Interviewer: The target is a helix-turn-helix domain-containing protein from the Burkholderia cepacia complex.

Target sequence: MAKPKKGRRASSSRDPGGFVAIPWTVLDSDAYQSLSHPARSLLLEIARQYHGDDNGRMIATLAHLKPRGWTSNDTIQRAKQELIDAGLIFETVKGCRPHKASWYATTWWALDKLDGYDAGASAGFVRGAYLHARVEKSRPLLRQTVQGSAELHRDAV

Starting minibinder: MYKITLLSKDNNASIYASGVTLEEAIQEALKAGYKREDFKELPYGNYAVQSEKRNETYYIFIIKEEQ

Backbone model:
Amino acid sequence: MAKPKKGRRASSSRDPGGFVAIPWTVLDSDAYQSLSHPARSLLLEIARQYHGDDNGRMIATLAHLKPRGWTSNDTIQRAKQELIDAGLIFETVKGCRPHKASWYATTWWALDKLDGYDAGASAGFVRGAYLHARVEKSRPLLRQTVQGSAELHRDAV
Amino acid sequence: MYKITLLSKDNNASIYASGVTLEEAIQEALKAGYKREDFKELPYGNYAVQSEKRNETYYIFIIKEEQ
């Protein structure tokens, strides 16, 4: 059976290129909702750098962000600290000005195995850390989930 | 007292148990097949239980209750 040669789709429900995947549980979290607007924007800039296998190598330097509309290193550093304190990003490499950028991972993806991490970075990384970070939030509404007595599942070997 | 929460790999969170001691929570994780090396300390006396060697369906947290 011969298939017709597949032509270029004439339409798509999506603009060409990639997209930034941010789970709703991140966007609905107390951690995210406590963020300043600059910190929310910085999170998006960091998340934009993910290509599927490089979580742990994101950067947030002024040099990188200036062409993207950021003008103040002080604003970037405060936003970065908010994201770290909220458990939304994790520092995998501590940089040293002026020649070495710090590296970050987002905590809603697994940490990828990359060369160059600081010692102990893999041991310190926690998937989902933002769910249990202490943040100053005026009124989080606790979402009550089903209280389970279900046995914890083990993975298949 | 502690609670045990679960995070699915689709990033859905739920409560597995509450009102347990730390030792009880640790034993639940060990019974599920985790090892001591899989426990990661979090601030405020909390823990995450995660293993890179498993095909996780969820990630376990052991969280100190505020009261």
């Amino acid at each position: 059976m011969a298939k017709p040669k597949k032509g270029r789709r004439a339409s798509s429900s999506r603009d060409p290129g990639g997209f930034v995947a941010i789970p709703w549980t991140v966007l609905d979290s107390d951690a995210y909702q406590s963020l300043s607007h600059p910190a929310r924007s910085l999170l998006l800039e960091i998340a934009r750098q993910y290509h599927g296998d490089d979580n742990g190598r994101m950067i947030a330097t002024l040099a990188h962000l200036k062409p993207r509309g950021w003008t103040s290193n002080d604003t970037i550093q405060r936003a970065k600290q908010e994201l770290i304190d909220a458990g939304l990003i994790f520092e995998t490499v501590k940089g040293c000005r002026p020649h070495k950028a710090s590296w970050y991972a987002t905590t809603w993806w697994a940490l990828d195995k990359l060369d160059g991490y600081d010692a102990g970075a893999s041991a310190g990384f926690v998937r989902g850390a933002y769910l249990h970070a202490r943040v100053e939030k005026s009124r989080p509404l606790l979402r009550q989930t089903v209280q389970g007595s279900a046995e914890l599942h083990r993975d298949a070997v | 007292m502690y609670k045990i929460t679960l995070l699915s790999k689709d990033n859905n969170a739920s409560i597995y148990a509450s009102g347990v001691t730390l030792e009880e929570a640790i034993q639940e994780a060990l019974k599920a097949g985790y090892k001591r090396e899989d426990f990661k300390e979090l601030p405020y006396g909390n823990y995450a239980v995660q293993s890179e060697k498993r095909n996780e369906t969820y990630y376990i947290f052991i969280i100190k209750e505020e009261q």

Every structure and binding effect discussed here is computed rather than measured.

The first trial is L42Y, where a strand 3 leucine rests against target V126. What happens?

Designer: It is predicted to be strongly deleterious, leaving no reliable binding arrangement. The larger ring may be hard to accommodate in this particular sequence.

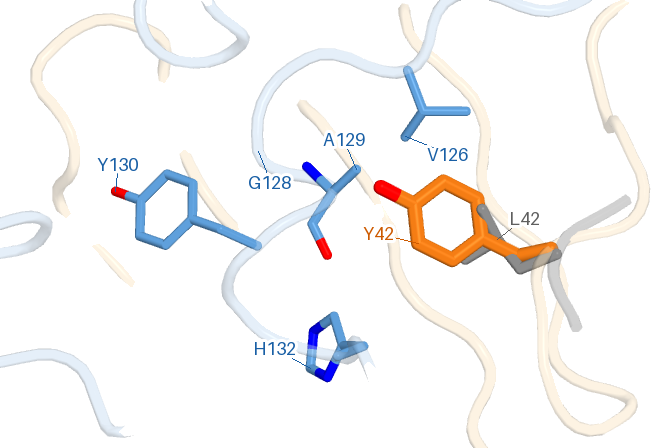
L42Y overlaid on the parent pose near target V126 and H132, with the old side chain gray, the new orange and target residues blue. In every panel, a dashed line is a polar contact in that particular model; the discussion ignores those that don't recur across predictions.

Interviewer: And K9Q? This loop lysine hydrogen-bonds to target R127 through its backbone.

Designer: Predicted affinity is higher, so this becomes the parent sequence. Glutamine keeps the backbone bond, and removing a positive charge near an arginine may ease repulsion.

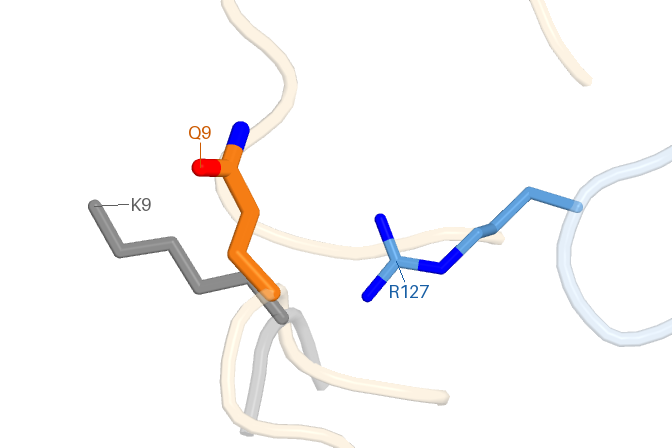
K9Q beside target R127.

Interviewer: Next is L7F/A13K/N46D/A48H. Binder L7, in strand 1, meets target L131. A13 has no lasting contact, while N46 and A48 graze target H132 and V126.

Designer: The calculation strongly disfavors it and yields no dependable complex. Crowding by the new rings is possible, but no single replacement can be blamed.

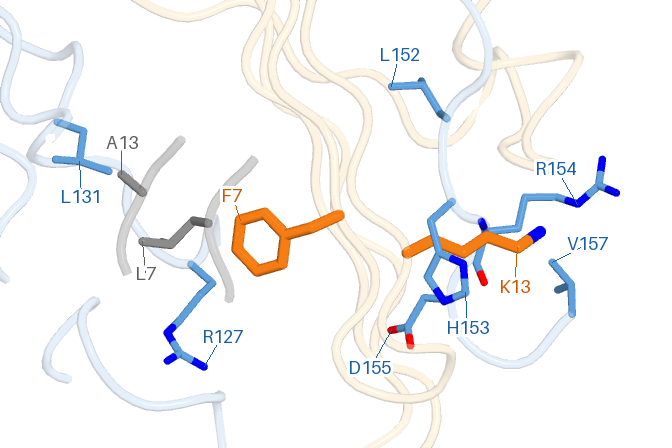
L7F and A13K overlaid on the parent pose, with target R127, L131 and L152–D155.

Interviewer: What about L7M alone, at that contact with target L131?

Designer: It is predicted to impair binding severely, with no convincing placement. Methionine is also hydrophobic, so leucine's branched shape may be what matters.

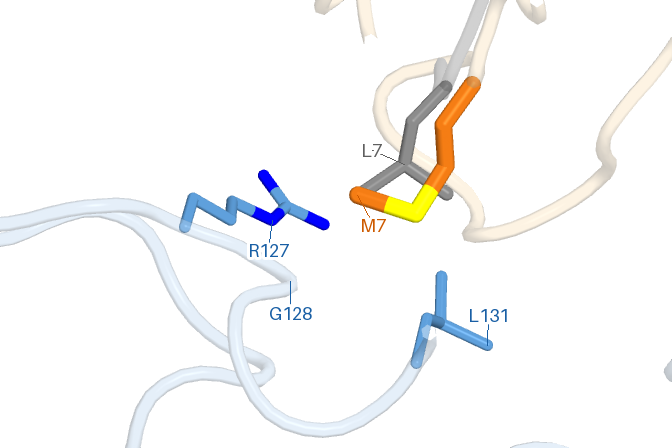
L7M near target R127, G128 and L131.

Interviewer: Now Q50K/E52R/I60V/F61L. In a binder loop, Q50 contacts target V126 and bonds to R127's backbone, while E52 contacts target S122 and A123. In strand 5, I60 meets target L152, and F61 meets target G128 and H132.

Designer: Predicted affinity is far lower, and the binding geometry becomes uncertain. Added positive charge near target R127 and smaller hydrophobic side chains could both contribute.

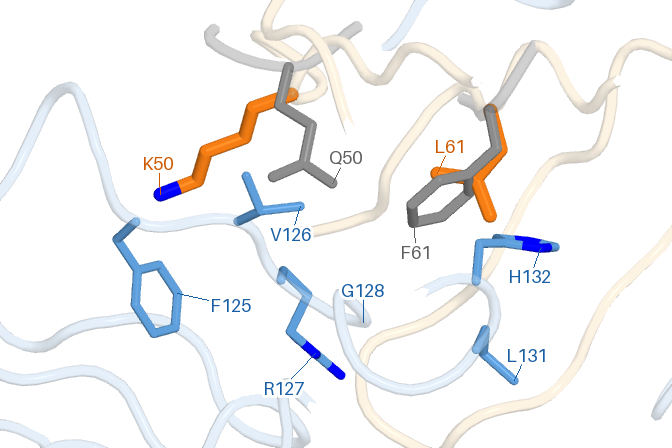
F61L and Q50K overlaid on the parent pose, with target F125–G128, L131 and H132.

Interviewer: How about N12E/A17K/S18T/L42Y? The first three lie in strand 2 without steady contacts, and L42 sits against target V126.

Designer: This is predicted to be beneficial and becomes the parent sequence. Y42 keeps the V126 contact, E12 brushes target T25, and K17 and T18 make no steady contacts. Binder A13 gains target L131, and binder I15 gains backbone bonds to target R143 and T145, though binder K40 loses its bond to target A123. Tyrosine's effect apparently depends on the surrounding sequence, which now includes Q9 too.

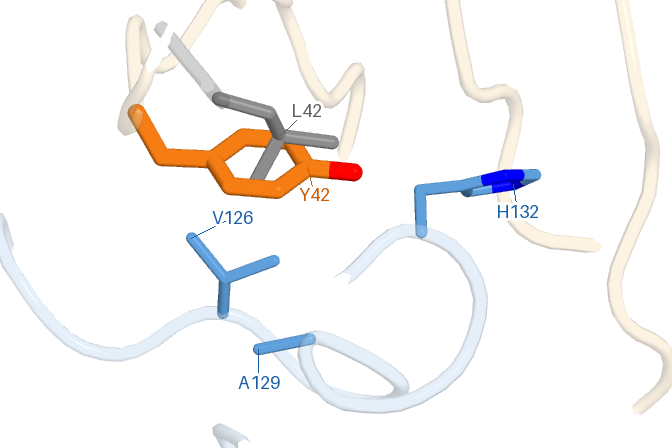
L42Y with target V126, A129 and H132.

Interviewer: Then Y59D. This strand 5 tyrosine lies against target R127 and hydrogen-bonds to it.

Designer: It is predicted to be highly deleterious, without a trustworthy bound structure. Aspartate complements arginine's charge, but in this sequence that may not make up for losing the ring.

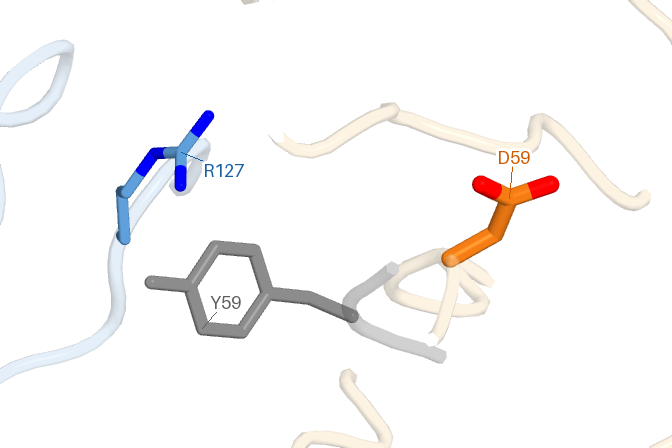
Y59D beside target R127.

Interviewer: What does E12K/F61H do? Binder E12 skims target T25, and F61 covers target V126, G128, L131 and H132.

Designer: It is predicted to be neutral, so the parent sequence stays. K12 still skims T25. The binder shifts, and H61 keeps most of the ring contacts while hydrogen-bonding to target H132 and R127's backbone. Binder N46 gains target H132, but binder T5 loses target H132 and L142. Gains and losses may cancel.

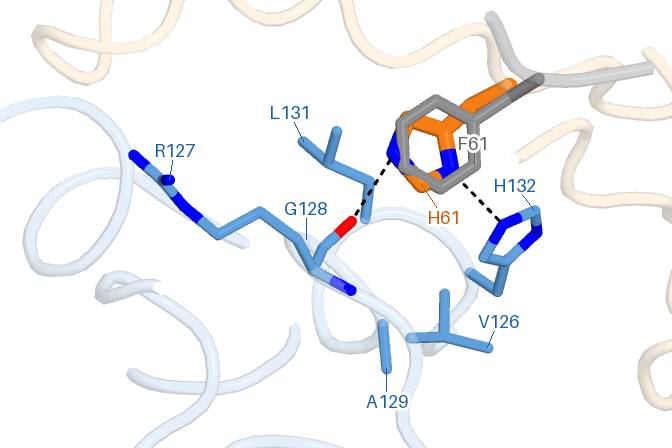
F61H among target V126–A129, L131 and H132.

Interviewer: Consider I15R/E66A. In strand 2, I15 lies against target L142 and Q144, with backbone bonds to R143 and T145. Loop residue E66 just reaches target R134.

Designer: The pair is heavily disfavored by the calculation, and no clear binding mode emerges. I15 has more contacts to lose, but this trial cannot separate the two.

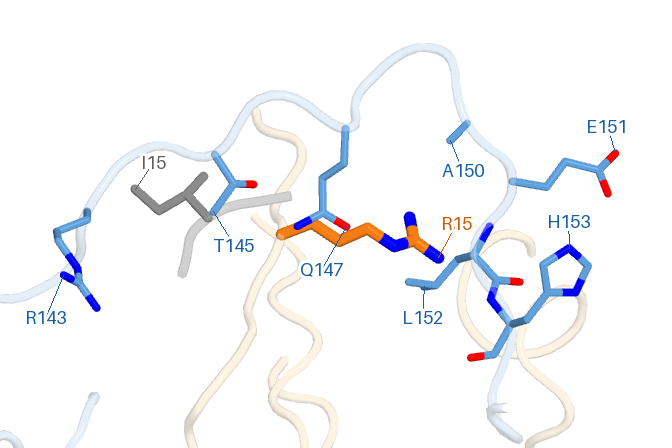
I15R overlaid on the parent pose, near target R143, T145 and Q147.

Interviewer: And I63L, where strand 5 meets target H132?

Designer: Predicted affinity drops sharply. Leucine still touches H132, binder T5 no longer rests against it, and binder K40 gains target A123. These small changes don't explain so large a drop.

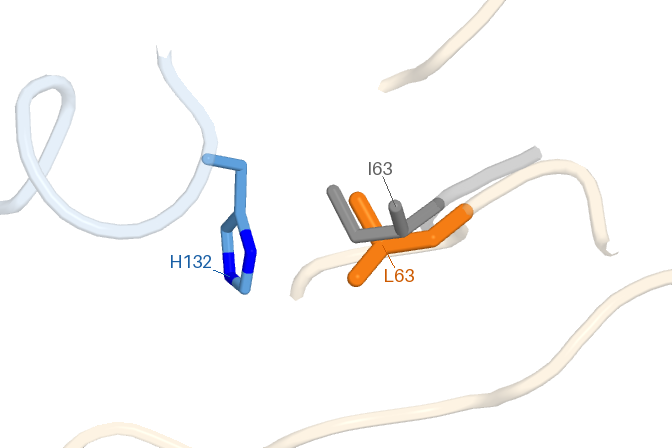
I63L against target H132.

Interviewer: What about A13E/E66I? Binder A13 touches target L131, and E66 is at the edge of target R134.

Designer: It is predicted to impair binding. E13 hydrogen-bonds to target H132 instead, and I66 has no stable partner. Binder E52 gains target S122 and A123, while binder T5 loses target H132 and L142. The new polar bonds may not repay the lost packing.

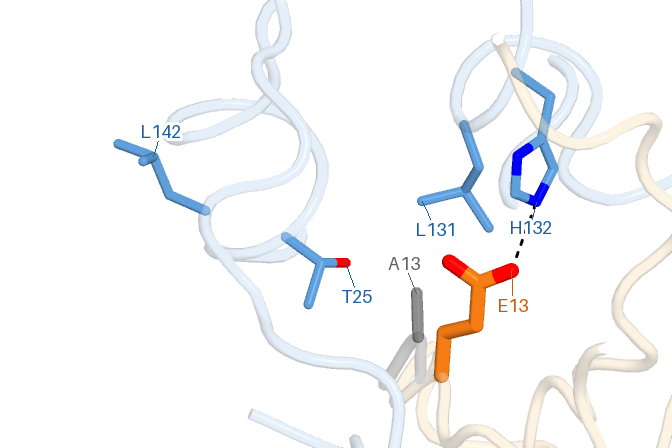
A13E with target T25, L131, H132 and L142.

Interviewer: Now I15R by itself, facing the target's L142–T145 stretch?

Designer: Predicted affinity is much lower, again without a reliable complex, so I15R needs no help from E66A to do that. A long, charged side chain probably suits the contact with target L142 poorly.

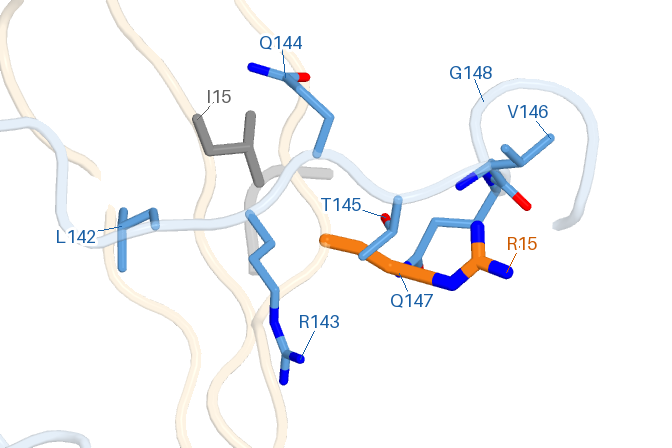
I15R overlaid on the parent pose, along target L142–G148.

Interviewer: And F61P, replacing the ring over target V126, G128, L131 and H132?

Designer: The calculation strongly disfavors it, giving no credible placement. Proline lacks both an aromatic ring and a backbone amide hydrogen, so it likely disturbs the packing and the strand.

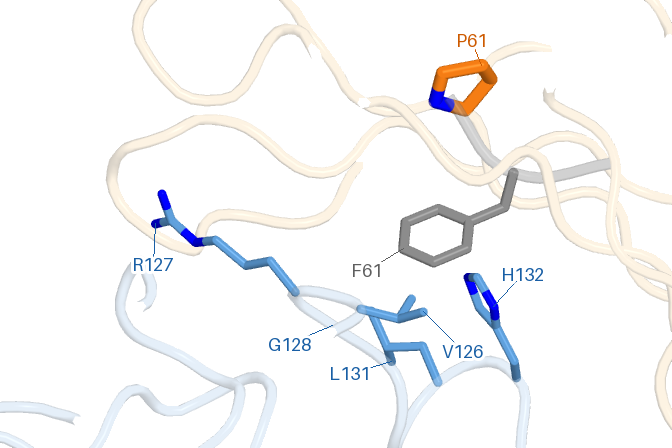
F61P near target V126–G128, L131 and H132.

Interviewer: Next is N46H/Q50L/T57M/I60V. Binder N46 has no steady partner, Q50 contacts target V126 and R127, loop residue T57 bonds to the backbone of target R154 and A156, and I60 meets target L152.

Designer: It is predicted to be very deleterious. The binder moves, and none of the new residues holds a contact. Binder Y16 and A32 also lose bonds to target A150 and R154. Removing the polar side chains at 50 and 57 may loosen two anchors, though the effects are inseparable.

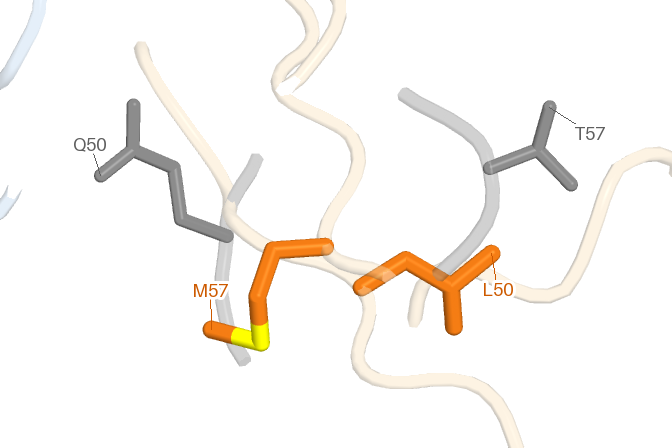
T57M and Q50L with the old binder overlaid on the new pose, and no target residue close enough to draw.

Interviewer: How does L7F/Q50S/E52S/Y58F fare? Binder L7 and Q50 both contact target R127, plus L131 and V126 respectively. E52 grazes target K113. Y58, in strand 5, lies against target L152 and H153 and bonds to H153's backbone.

Designer: It is predicted to impair binding greatly, leaving the arrangement unresolved. Losing Y58's hydroxyl, shortening Q50 or enlarging L7 could each be responsible.

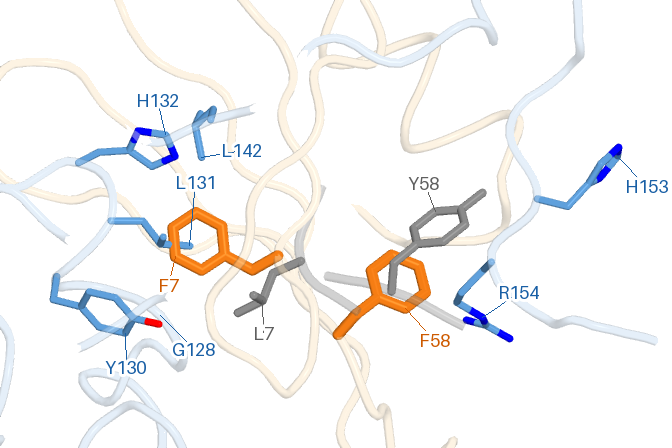
L7F and Y58F overlaid on the parent pose, near target L131, H132, H153 and R154.

Interviewer: And T5I/Y59D? Binder T5, in strand 1, touches target L142 and hydrogen-bonds to H132, while Y59 leans on and bonds to target R127.

Designer: The pair is predicted to improve binding and is kept. The binder shifts, D59 forms a salt bridge with target R127, and I5 lightly touches target L131. Binder S8 replaces Q9 in bonding to R127, and binder K40 and Y42 gain bonds to the backbone of target A123 and L131. Binder A13 loses target L131, and binder I15 its bond to target R143. Since Y59D alone was disfavored, T5I may permit a position that suits aspartate, though T5I was never tried alone.

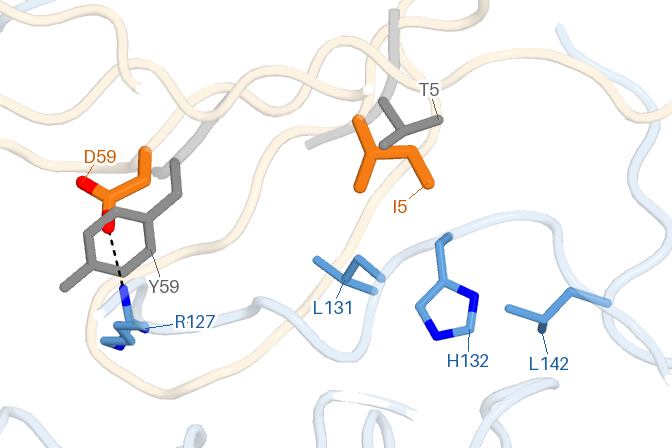
T5I and Y59D with target R127, L131, H132 and L142.

Interviewer: Which design is best overall?

Designer: That one, carrying T5I/K9Q/N12E/A17K/S18T/L42Y/Y59D. Its predicted binding is far better than the starting design's, with a confidently modelled interface.

Final sequence: MYKIILLSQDNEASIYKTGVTLEEAIQEALKAGYKREDFKEYPYGNYAVQSEKRNETYDIFIIKEEQ

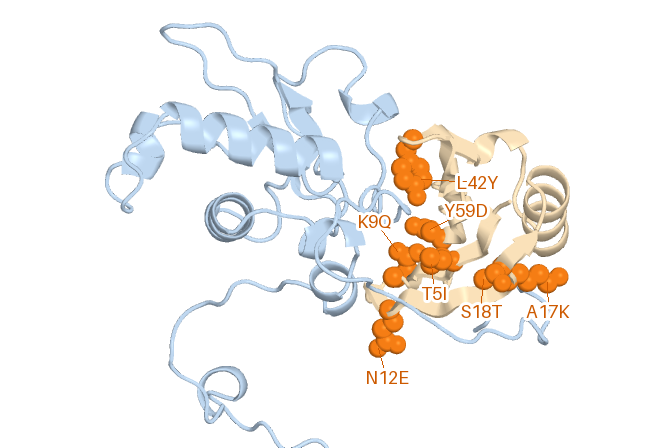
The final complex, with the target pale blue, the binder pale orange and side chains that differ from the start as orange spheres.

Interviewer: What does this target want from a binder?

Designer: The predictions favor polar partners around target R127: the backbone of binder S8, plus N11, Q50 and D59, with glutamine rather than lysine nearby at 9. Target V126–H132 also takes hydrophobic and ring side chains, supplied by binder L7, Y42, Y44, F61 and I63. At a second patch, binder L6, Y16, A32 and Y58 surround target L152, while binder E56 pairs with target R154 and binder T57 bonds to target A156.

They disfavor arginine at binder position 15, proline at 61, and even the conservative L7M and I63L. Every combination replacing Q50 is also disfavored, though none isolates it. Y42 and D59 are favored only alongside other replacements, so the predictions support keeping each with its companions.